# Swaps in a minibinder against a putative Trypanosoma prefoldin subunit

Target, a putative prefoldin subunit from Trypanosoma: MQQVPPEIKAMSDQLQMLLKENQELGEKKAKLIDARQRLGAQKSENEIVRDEINRLEPDSKVYKLIGPALIPQDQSDAKAIVQNRLEYINGELKRTDAAIADLENKQRSGQQKSEELFRKMQAKHSQIQRRQQQS

Starting binder: MKLREAARLFARLIKEAAGDDEVVVSEDAKVAALRDIFGDASDDDEFDAEVVSRDGRTSRYRIVHRSADGELVPPDTMEFRFINGFWTARKLPS

Predicted complex (target, then binder):
Amino acid sequence: MQQVPPEIKAMSDQLQMLLKENQELGEKKAKLIDARQRLGAQKSENEIVRDEINRLEPDSKVYKLIGPALIPQDQSDAKAIVQNRLEYINGELKRTDAAIADLENKQRSGQQKSEELFRKMQAKHSQIQRRQQQS
Amino acid sequence: MKLREAARLFARLIKEAAGDDEVVVSEDAKVAALRDIFGDASDDDEFDAEVVSRDGRTSRYRIVHRSADGELVPPDTMEFRFINGFWTARKLPS
Repeated sequence: MQQVPPEIKAMSDQLQMLLKENQELGEKKAKLIDARQRLGAQKSENEIVRDEINRLEPDSKVYKLIGPALIPQDQSDAKAIVQNRLEYINGELKRTDAAIADLENKQRSGQQKSEELFRKMQAKHSQIQRRQQQS
Repeated sequence: MKLREAARLFARLIKEAAGDDEVVVSEDAKVAALRDIFGDASDDDEFDAEVVSRDGRTSRYRIVHRSADGELVPPDTMEFRFINGFWTARKLPS
């Protein structure tokens, strides 16, 4: 017959669940941080493109390369294309940052709950051991 | 060289301006870009080019352009520049 009291077993099972949930949150957060880094690189690249198009001389001919085709573009249209790309990327960054912040809040809450439960388990275990009689 | 042969030269200039990226440009797009840049170019116009400078993604070439009648169009220095997803061409002031 096992010596683990039912109260301690239940608390241990709950602690394991909390620790697993917190680990899963960390894994999800890591994936979002990777995605954010890729979006940040895309943003920087397109900001350079925007700035270069803005500096073009008025007599510069601009073409957009789509597969094997060179599509003539007015400079104003080229600026609009790049600005639309940046607006899309910024929207994705905002959503990703919000998701990361949400996961960080959940991780902090889960960690606090895990720490509190662990302290309660230790206190209960010590209480039960003091009550046990010698044999 | 004739306009169609110059299209291959233009492809080389585009690839040089794009750097080491693999750039595939159709023959029709090459010819259309040459006519857009040089205005009156016909199939019988002749082109030749030599490198003046290369600086990052900007390349400059001296273009010798001879009309179909054999008359030399004054040479221009052309600036070609690849800007991620866009390609530009400009005649430099003489």

All structures, and every verdict on whether binding rose, fell or held, were computed rather than measured.

## Ile83Leu, Gly85Asp

With leucine in place of Ile83 and aspartate in place of Gly85, binding was predicted to be far better. The starting binder had no reliable pose. Now its strand residue Leu83 rested against target Val49 and Glu52, while loop residue Asp85 formed salt bridges with target Lys64 and Arg85 and a backbone hydrogen bond with target Leu65. Nonpolar packing and complementary charge plausibly both helped. This variant became the incumbent, the base for further swaps until bettered.

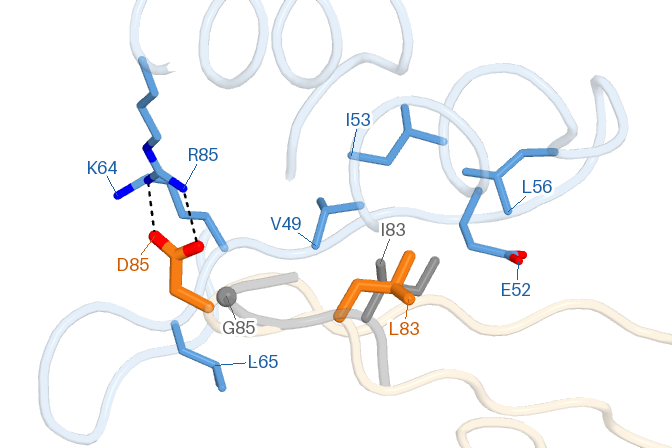
Leu83 and Asp85 near target Val49, Glu52, Lys64 and Arg85, with old side chains gray, new ones orange and target residues blue. Each close-up shows one of several predicted models, with close polar atoms joined by dashes; the description keeps to bonds found in a majority of the models.

## Asp85Ala, Phe86Met, Arg90Ile

After alanine went in place of Asp85, methionine in place of Phe86 and isoleucine in place of Arg90, predicted affinity fell steeply. No dependable pose remained. The incumbent's Phe86 had nestled among target Ile53, Lys64, Ala78, Ile81 and Val82, and its Arg90 against target Glu57, Asp59 and Ser60. Losing that ring and two well-matched charges was probably too much.

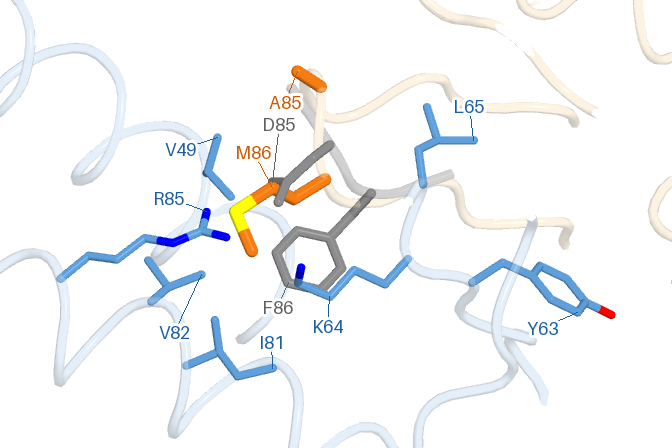
Ala85 and Met86, overlaid on the earlier pose, near target Lys64, Ile81 and Arg85.

## Ala29Ile, Asp85Gln, Phe86Tyr

Modelled binding went sharply down with isoleucine in place of Ala29, glutamine in place of Asp85 and tyrosine in place of Phe86. The binder could not be placed reliably. Glutamine lacked the charge for salt bridges, tyrosine brought a hydroxyl to a largely nonpolar site, and isoleucine may have crowded target Ala69, which binder Ala29 had touched.

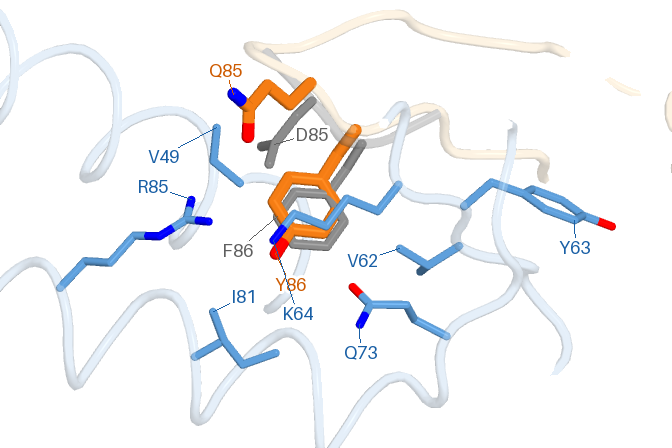
Gln85 and Tyr86 with target Lys64, Ile81 and Arg85.

## Val25Ala, Leu83Gly, Asp85Glu

The variant with alanine in place of Val25, glycine in place of Leu83 and glutamate in place of Asp85 was a weaker predicted binder than the incumbent. Its Glu85 kept both salt bridges and the backbone bond, so lost packing seemed the likelier cause. Binder Gly83 made no lasting contact, and Ala25 met target Pro68 instead of Leu70.

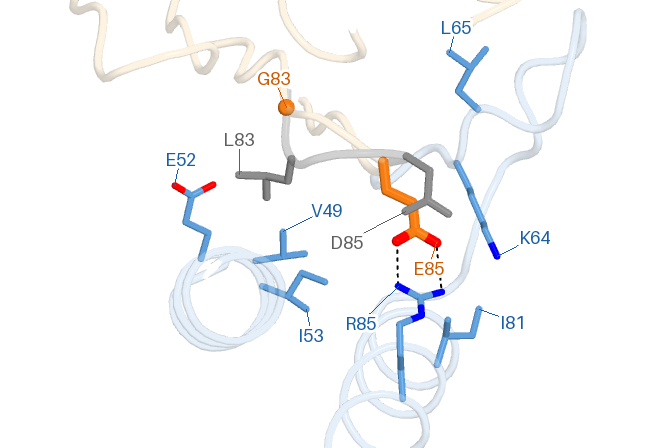
Gly83 and Glu85 with target Val49, Glu52, Lys64 and Arg85.

## Val25Tyr, Phe86Ile

Tyrosine in place of Val25 and isoleucine in place of Phe86 were flagged as far down in computed affinity. No clear pose emerged. Tyrosine may have been too bulky beside target Leu70, or branched isoleucine a poor substitute for the flat ring.

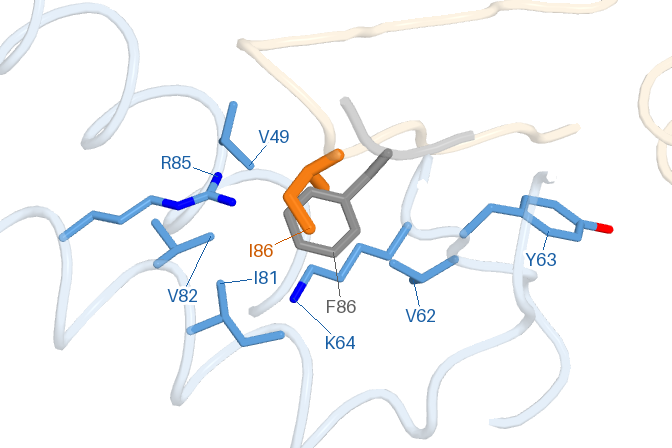
Ile86 with target Lys64, Ile81 and Val82.

## Asp36Val, Arg81Gln, Thr88Met

With valine in place of Asp36, glutamine in place of Arg81 and methionine in place of Thr88, binding was expected to be poorer. Binder position 36 lost its salt bridge to target Lys61 and hydrogen bond to Tyr63, and position 81 its salt bridge to target Glu52. Met88 reached more target residues, but the pose shifted, and the added packing apparently did not repay the lost polar contacts.

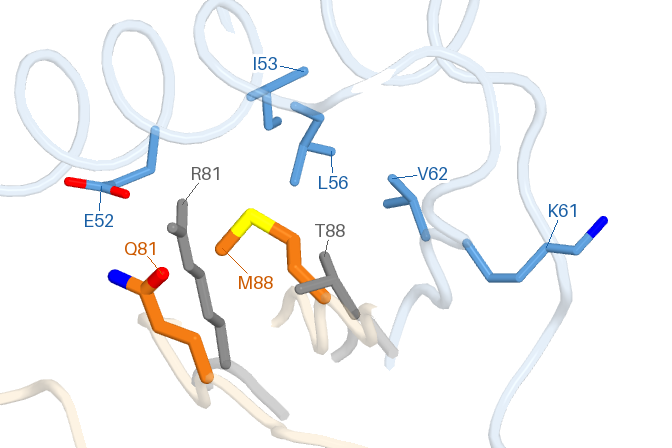
Gln81 and Met88 with target Glu52, Ile53, Leu56 and Val62.

## Arg57Trp, Ala89Glu

After tryptophan went in place of Arg57 and glutamate in place of Ala89, the binder showed a large predicted loss in affinity. Its placement became uncertain. Binder Arg57 had only grazed target Glu45 and Ile48, while Ala89 had bonded backbone to backbone with target Lys61. Both swaps made the binder more negative near acidic target residues, a possible cause.

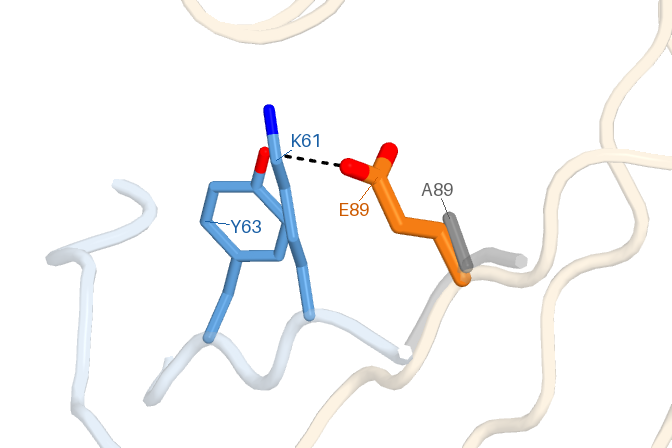
Glu89 with target Lys61 and Tyr63.

## Ile37Gln, Asn84Arg, Thr88Ile

Predicted binding stayed about level with glutamine in place of Ile37, arginine in place of Asn84 and isoleucine in place of Thr88. Binder Arg84 still lay against target Glu45 and Val49, and Ile88 against target Leu56 and Val62. Binder Gln37 gained a hydrogen bond to target Tyr63, but with no net benefit the incumbent stayed.

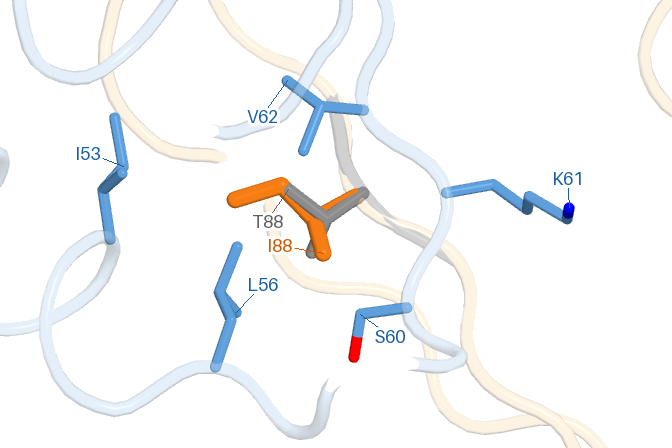
Ile88 with target Leu56 and Val62.

## Leu83Gly, Trp87Ala

Built with glycine in place of Leu83 and alanine in place of Trp87, this variant was modelled as the weaker binder. Its Ala87 kept the backbone bond to target Tyr63, but the leucine's packing and the tryptophan's contact with target Leu70 vanished. The pose shifted, suggesting that side chains helped hold the paired strands in position.

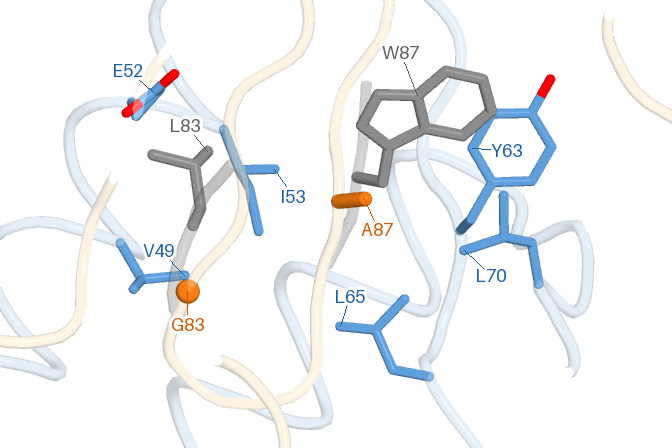
Gly83 and Ala87 with target Val49, Glu52, Tyr63 and Leu70.

## Ala89Glu, Arg90His

Glutamate in place of Ala89 and histidine in place of Arg90 drew a flag for much lower predicted affinity. No trustworthy pose was found. Adding an acid while removing a positive charge probably suited the target's Glu57 and Asp59 loop poorly.

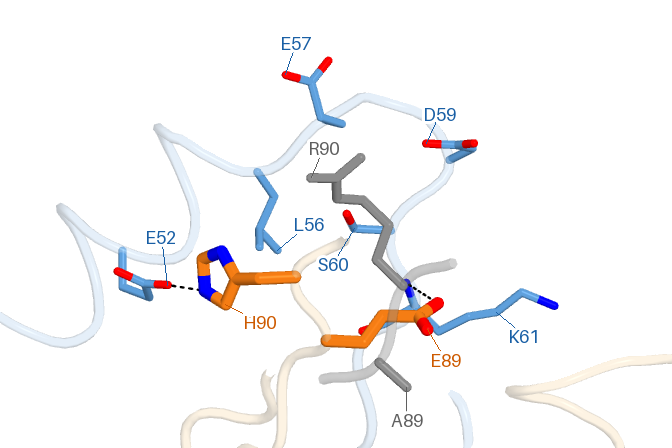
Glu89 and His90 with target Glu57, Asp59 and Lys61.

## Phe82Trp, Thr88Tyr

With tryptophan in place of Phe82 and tyrosine in place of Thr88, binding was predicted to be far poorer. The binder found no settled position. Its Phe82 had only brushed target Leu65, while Thr88 had sat against target Leu56 and Val62. Either larger side chain may have obstructed strand pairing.

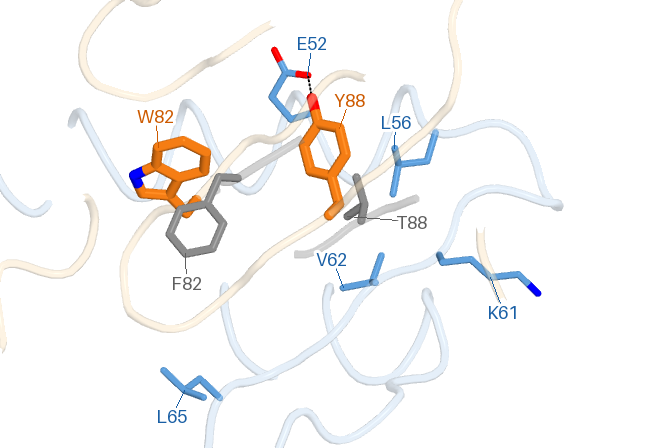
Trp82 and Tyr88 with target Leu56, Val62 and Leu65.

## Val24Glu, Ala33Leu, Pro74Ala

After glutamate went in place of Val24, leucine in place of Ala33 and alanine in place of Pro74, the binder showed a gain in predicted affinity and became the incumbent. Its position 24 still only skimmed target Gly67 and Pro68, and position 74 made no stable contact. Leu33, on a binder helix, may have covered target Tyr63 more fully than alanine had, but the contacts did not clearly explain the gain.

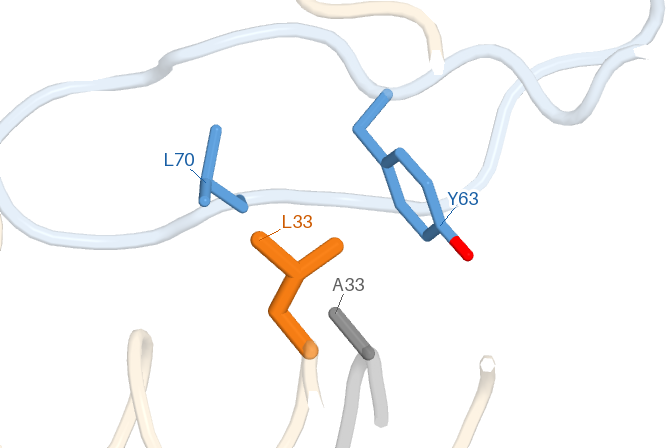
Leu33 with target Tyr63 and Leu70.

## Asp85Leu, Arg90Asn

Computed binding dropped steeply with leucine in place of Asp85 and asparagine in place of Arg90. No reliable pose survived, plausibly because neutral side chains could not replace the aspartate's salt bridges to target Lys64 and Arg85, or the arginine's to target Asp59.

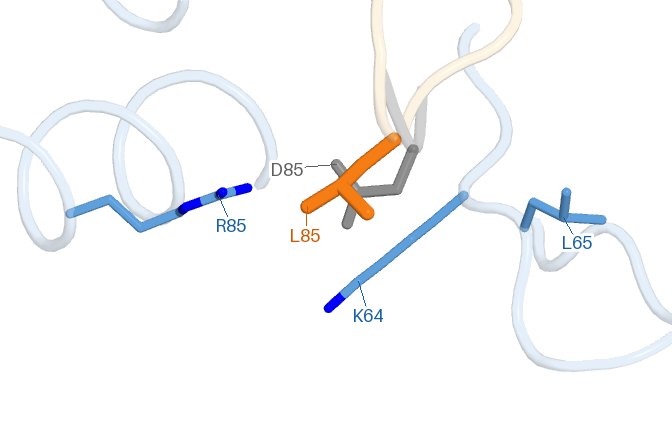
Leu85 with target Lys64, Leu65 and Arg85.

## Ser26Lys, Arg81Ser

The variant carrying lysine in place of Ser26 and serine in place of Arg81 was the weaker predicted binder. Both positions lost steady contact. Binder Ser26 had hydrogen-bonded to the backbone of target Pro68, and Arg81 had paired with target Glu52, so either loss could have mattered.

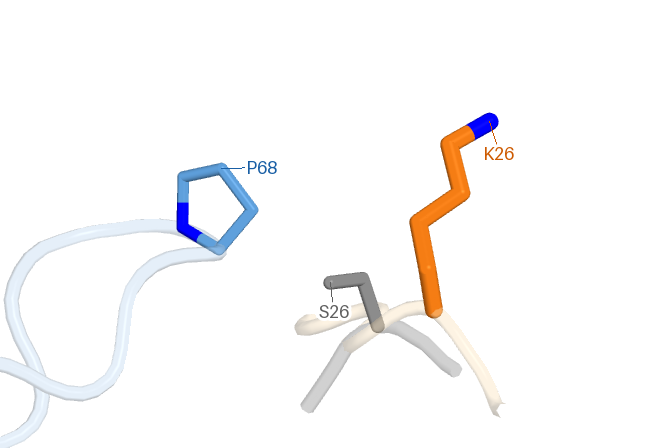
Lys26 with target Pro68.

## Asp85Asn, Trp87Ala

For asparagine in place of Asp85 and alanine in place of Trp87, the predicted affinity flag pointed far down. Binder Asn85 kept its backbone bond and hydrogen-bonded to target Arg85, but both salt bridges were gone, and Ala87 fell short of target Leu70. Since asparagine resembles aspartate in shape, charge seemed important, though its effect was not isolated.

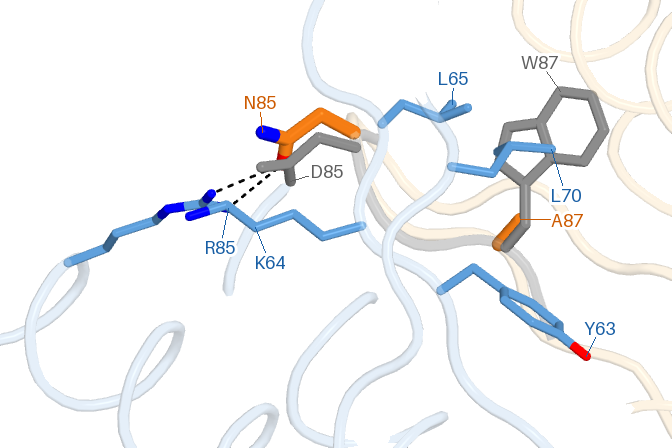
Asn85 and Ala87 with target Tyr63, Lys64, Leu70 and Arg85.

## Ser26Phe, Asn84Trp

With phenylalanine in place of Ser26 and tryptophan in place of Asn84, much poorer binding was expected. Binder Phe26 touched target Pro68 without serine's hydrogen bonds, and Trp84 stayed on target Glu45 but traded Val49 for Asn46. Large rings apparently suited one or both binder loops poorly.

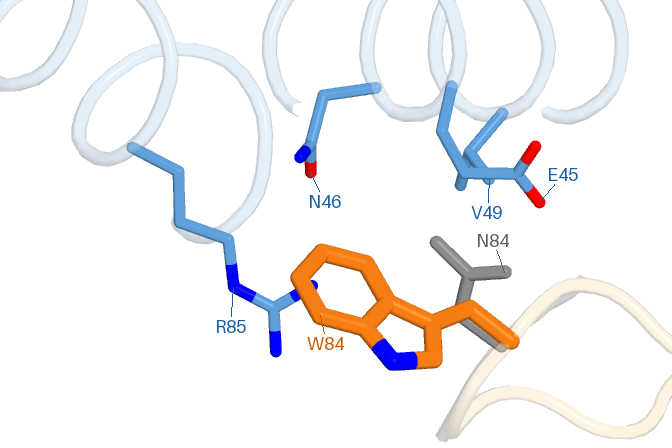
Trp84 with target Glu45, Asn46 and Val49.

## Lys30Ala, Trp87Ile

After alanine went in place of Lys30 and isoleucine in place of Trp87, predicted affinity rose, and this variant became the incumbent. Its Ile87 kept the backbone bond to target Tyr63 but not the contact with Leu70. That target leucine now met binder Ala29 and, lightly, Ala30, where lysine had made no steady contact. Smaller side chains may have let the binder's helix settle closer, and isoleucine favors strands more than the alanine tried earlier.

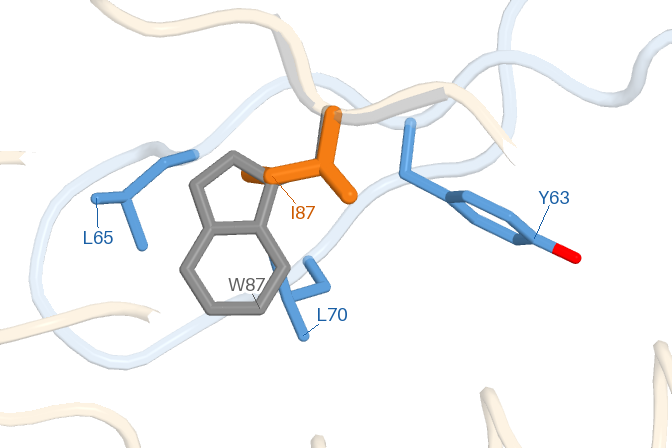
Ile87 with target Tyr63, Leu65 and Leu70.

## Ile14Asp, Ala30Val

Modelled binding went down with aspartate in place of Ile14 and valine in place of Ala30. Binder position 14 lost its glancing contacts with target Leu65 and Leu70, and position 30 its own with target Leu70. These small losses explained little, though aspartate may also have unsettled the binder's first helix.

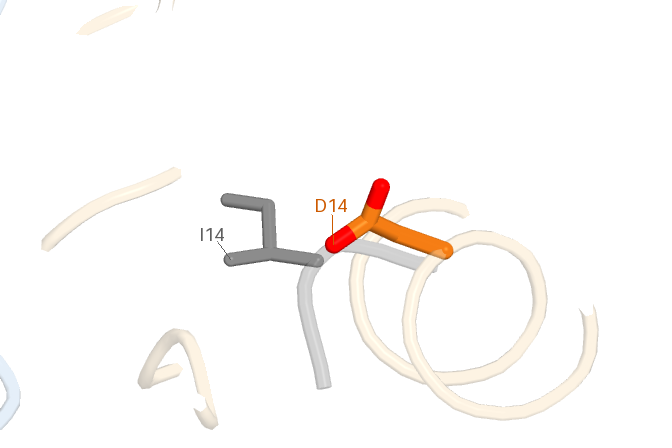
Asp14, with the old binder overlaid on the new pose and no target residue near enough to draw.

## The overall best design

The best design carried Glu24, Ala30, Leu33, Ala74, Leu83, Asp85 and Ile87. It had a confidently modelled interface and was predicted to bind far better than the start.

Final binder: MKLREAARLFARLIKEAAGDDEVEVSEDAAVALLRDIFGDASDDDEFDAEVVSRDGRTSRYRIVHRSADGELVAPDTMEFRFLNDFITARKLPS

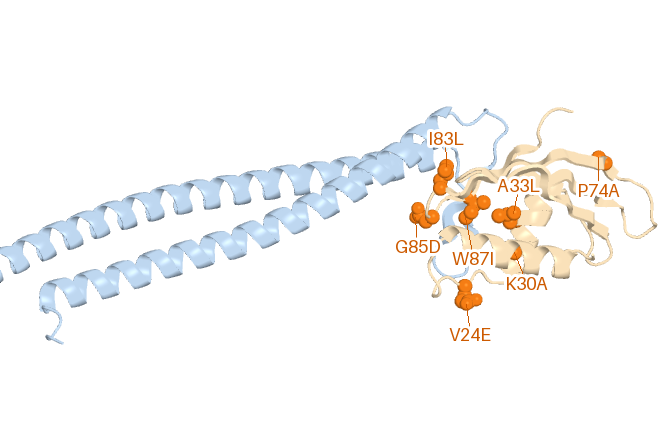
The final complex, with the target pale blue, the binder pale orange and side chains changed from the start as orange spheres.

## What this target wants

The predictions favored a binder whose positions 85, 87 and 89 paired backbone to backbone with target Leu65, Tyr63 and Lys61. Around that strand they favored matched charges: an acid at 85 for target Lys64 and Arg85, Asp36 for target Lys61, Arg81 for target Glu52 (despite target Arg55 nearby), and Arg90 for target Asp59.

For packing, they favored binder Leu83 against target Val49, Phe86 among target Ile53, Ile81 and Val82, and Leu33 over target Tyr63 and Leu70. Compact side chains completed the binder's face: Val25, Ala29 and Ala30 near target Leu70, Ser26 at target Pro68, isoleucine at 87, and threonine or isoleucine at 88.

They disfavored variants that neutralized the paired charges, replaced Phe86, or put glycine at 83, glutamate at 89 or large rings at 25, 26, 84 or 88. Because swaps always came in groups, each single-position preference remained an inference.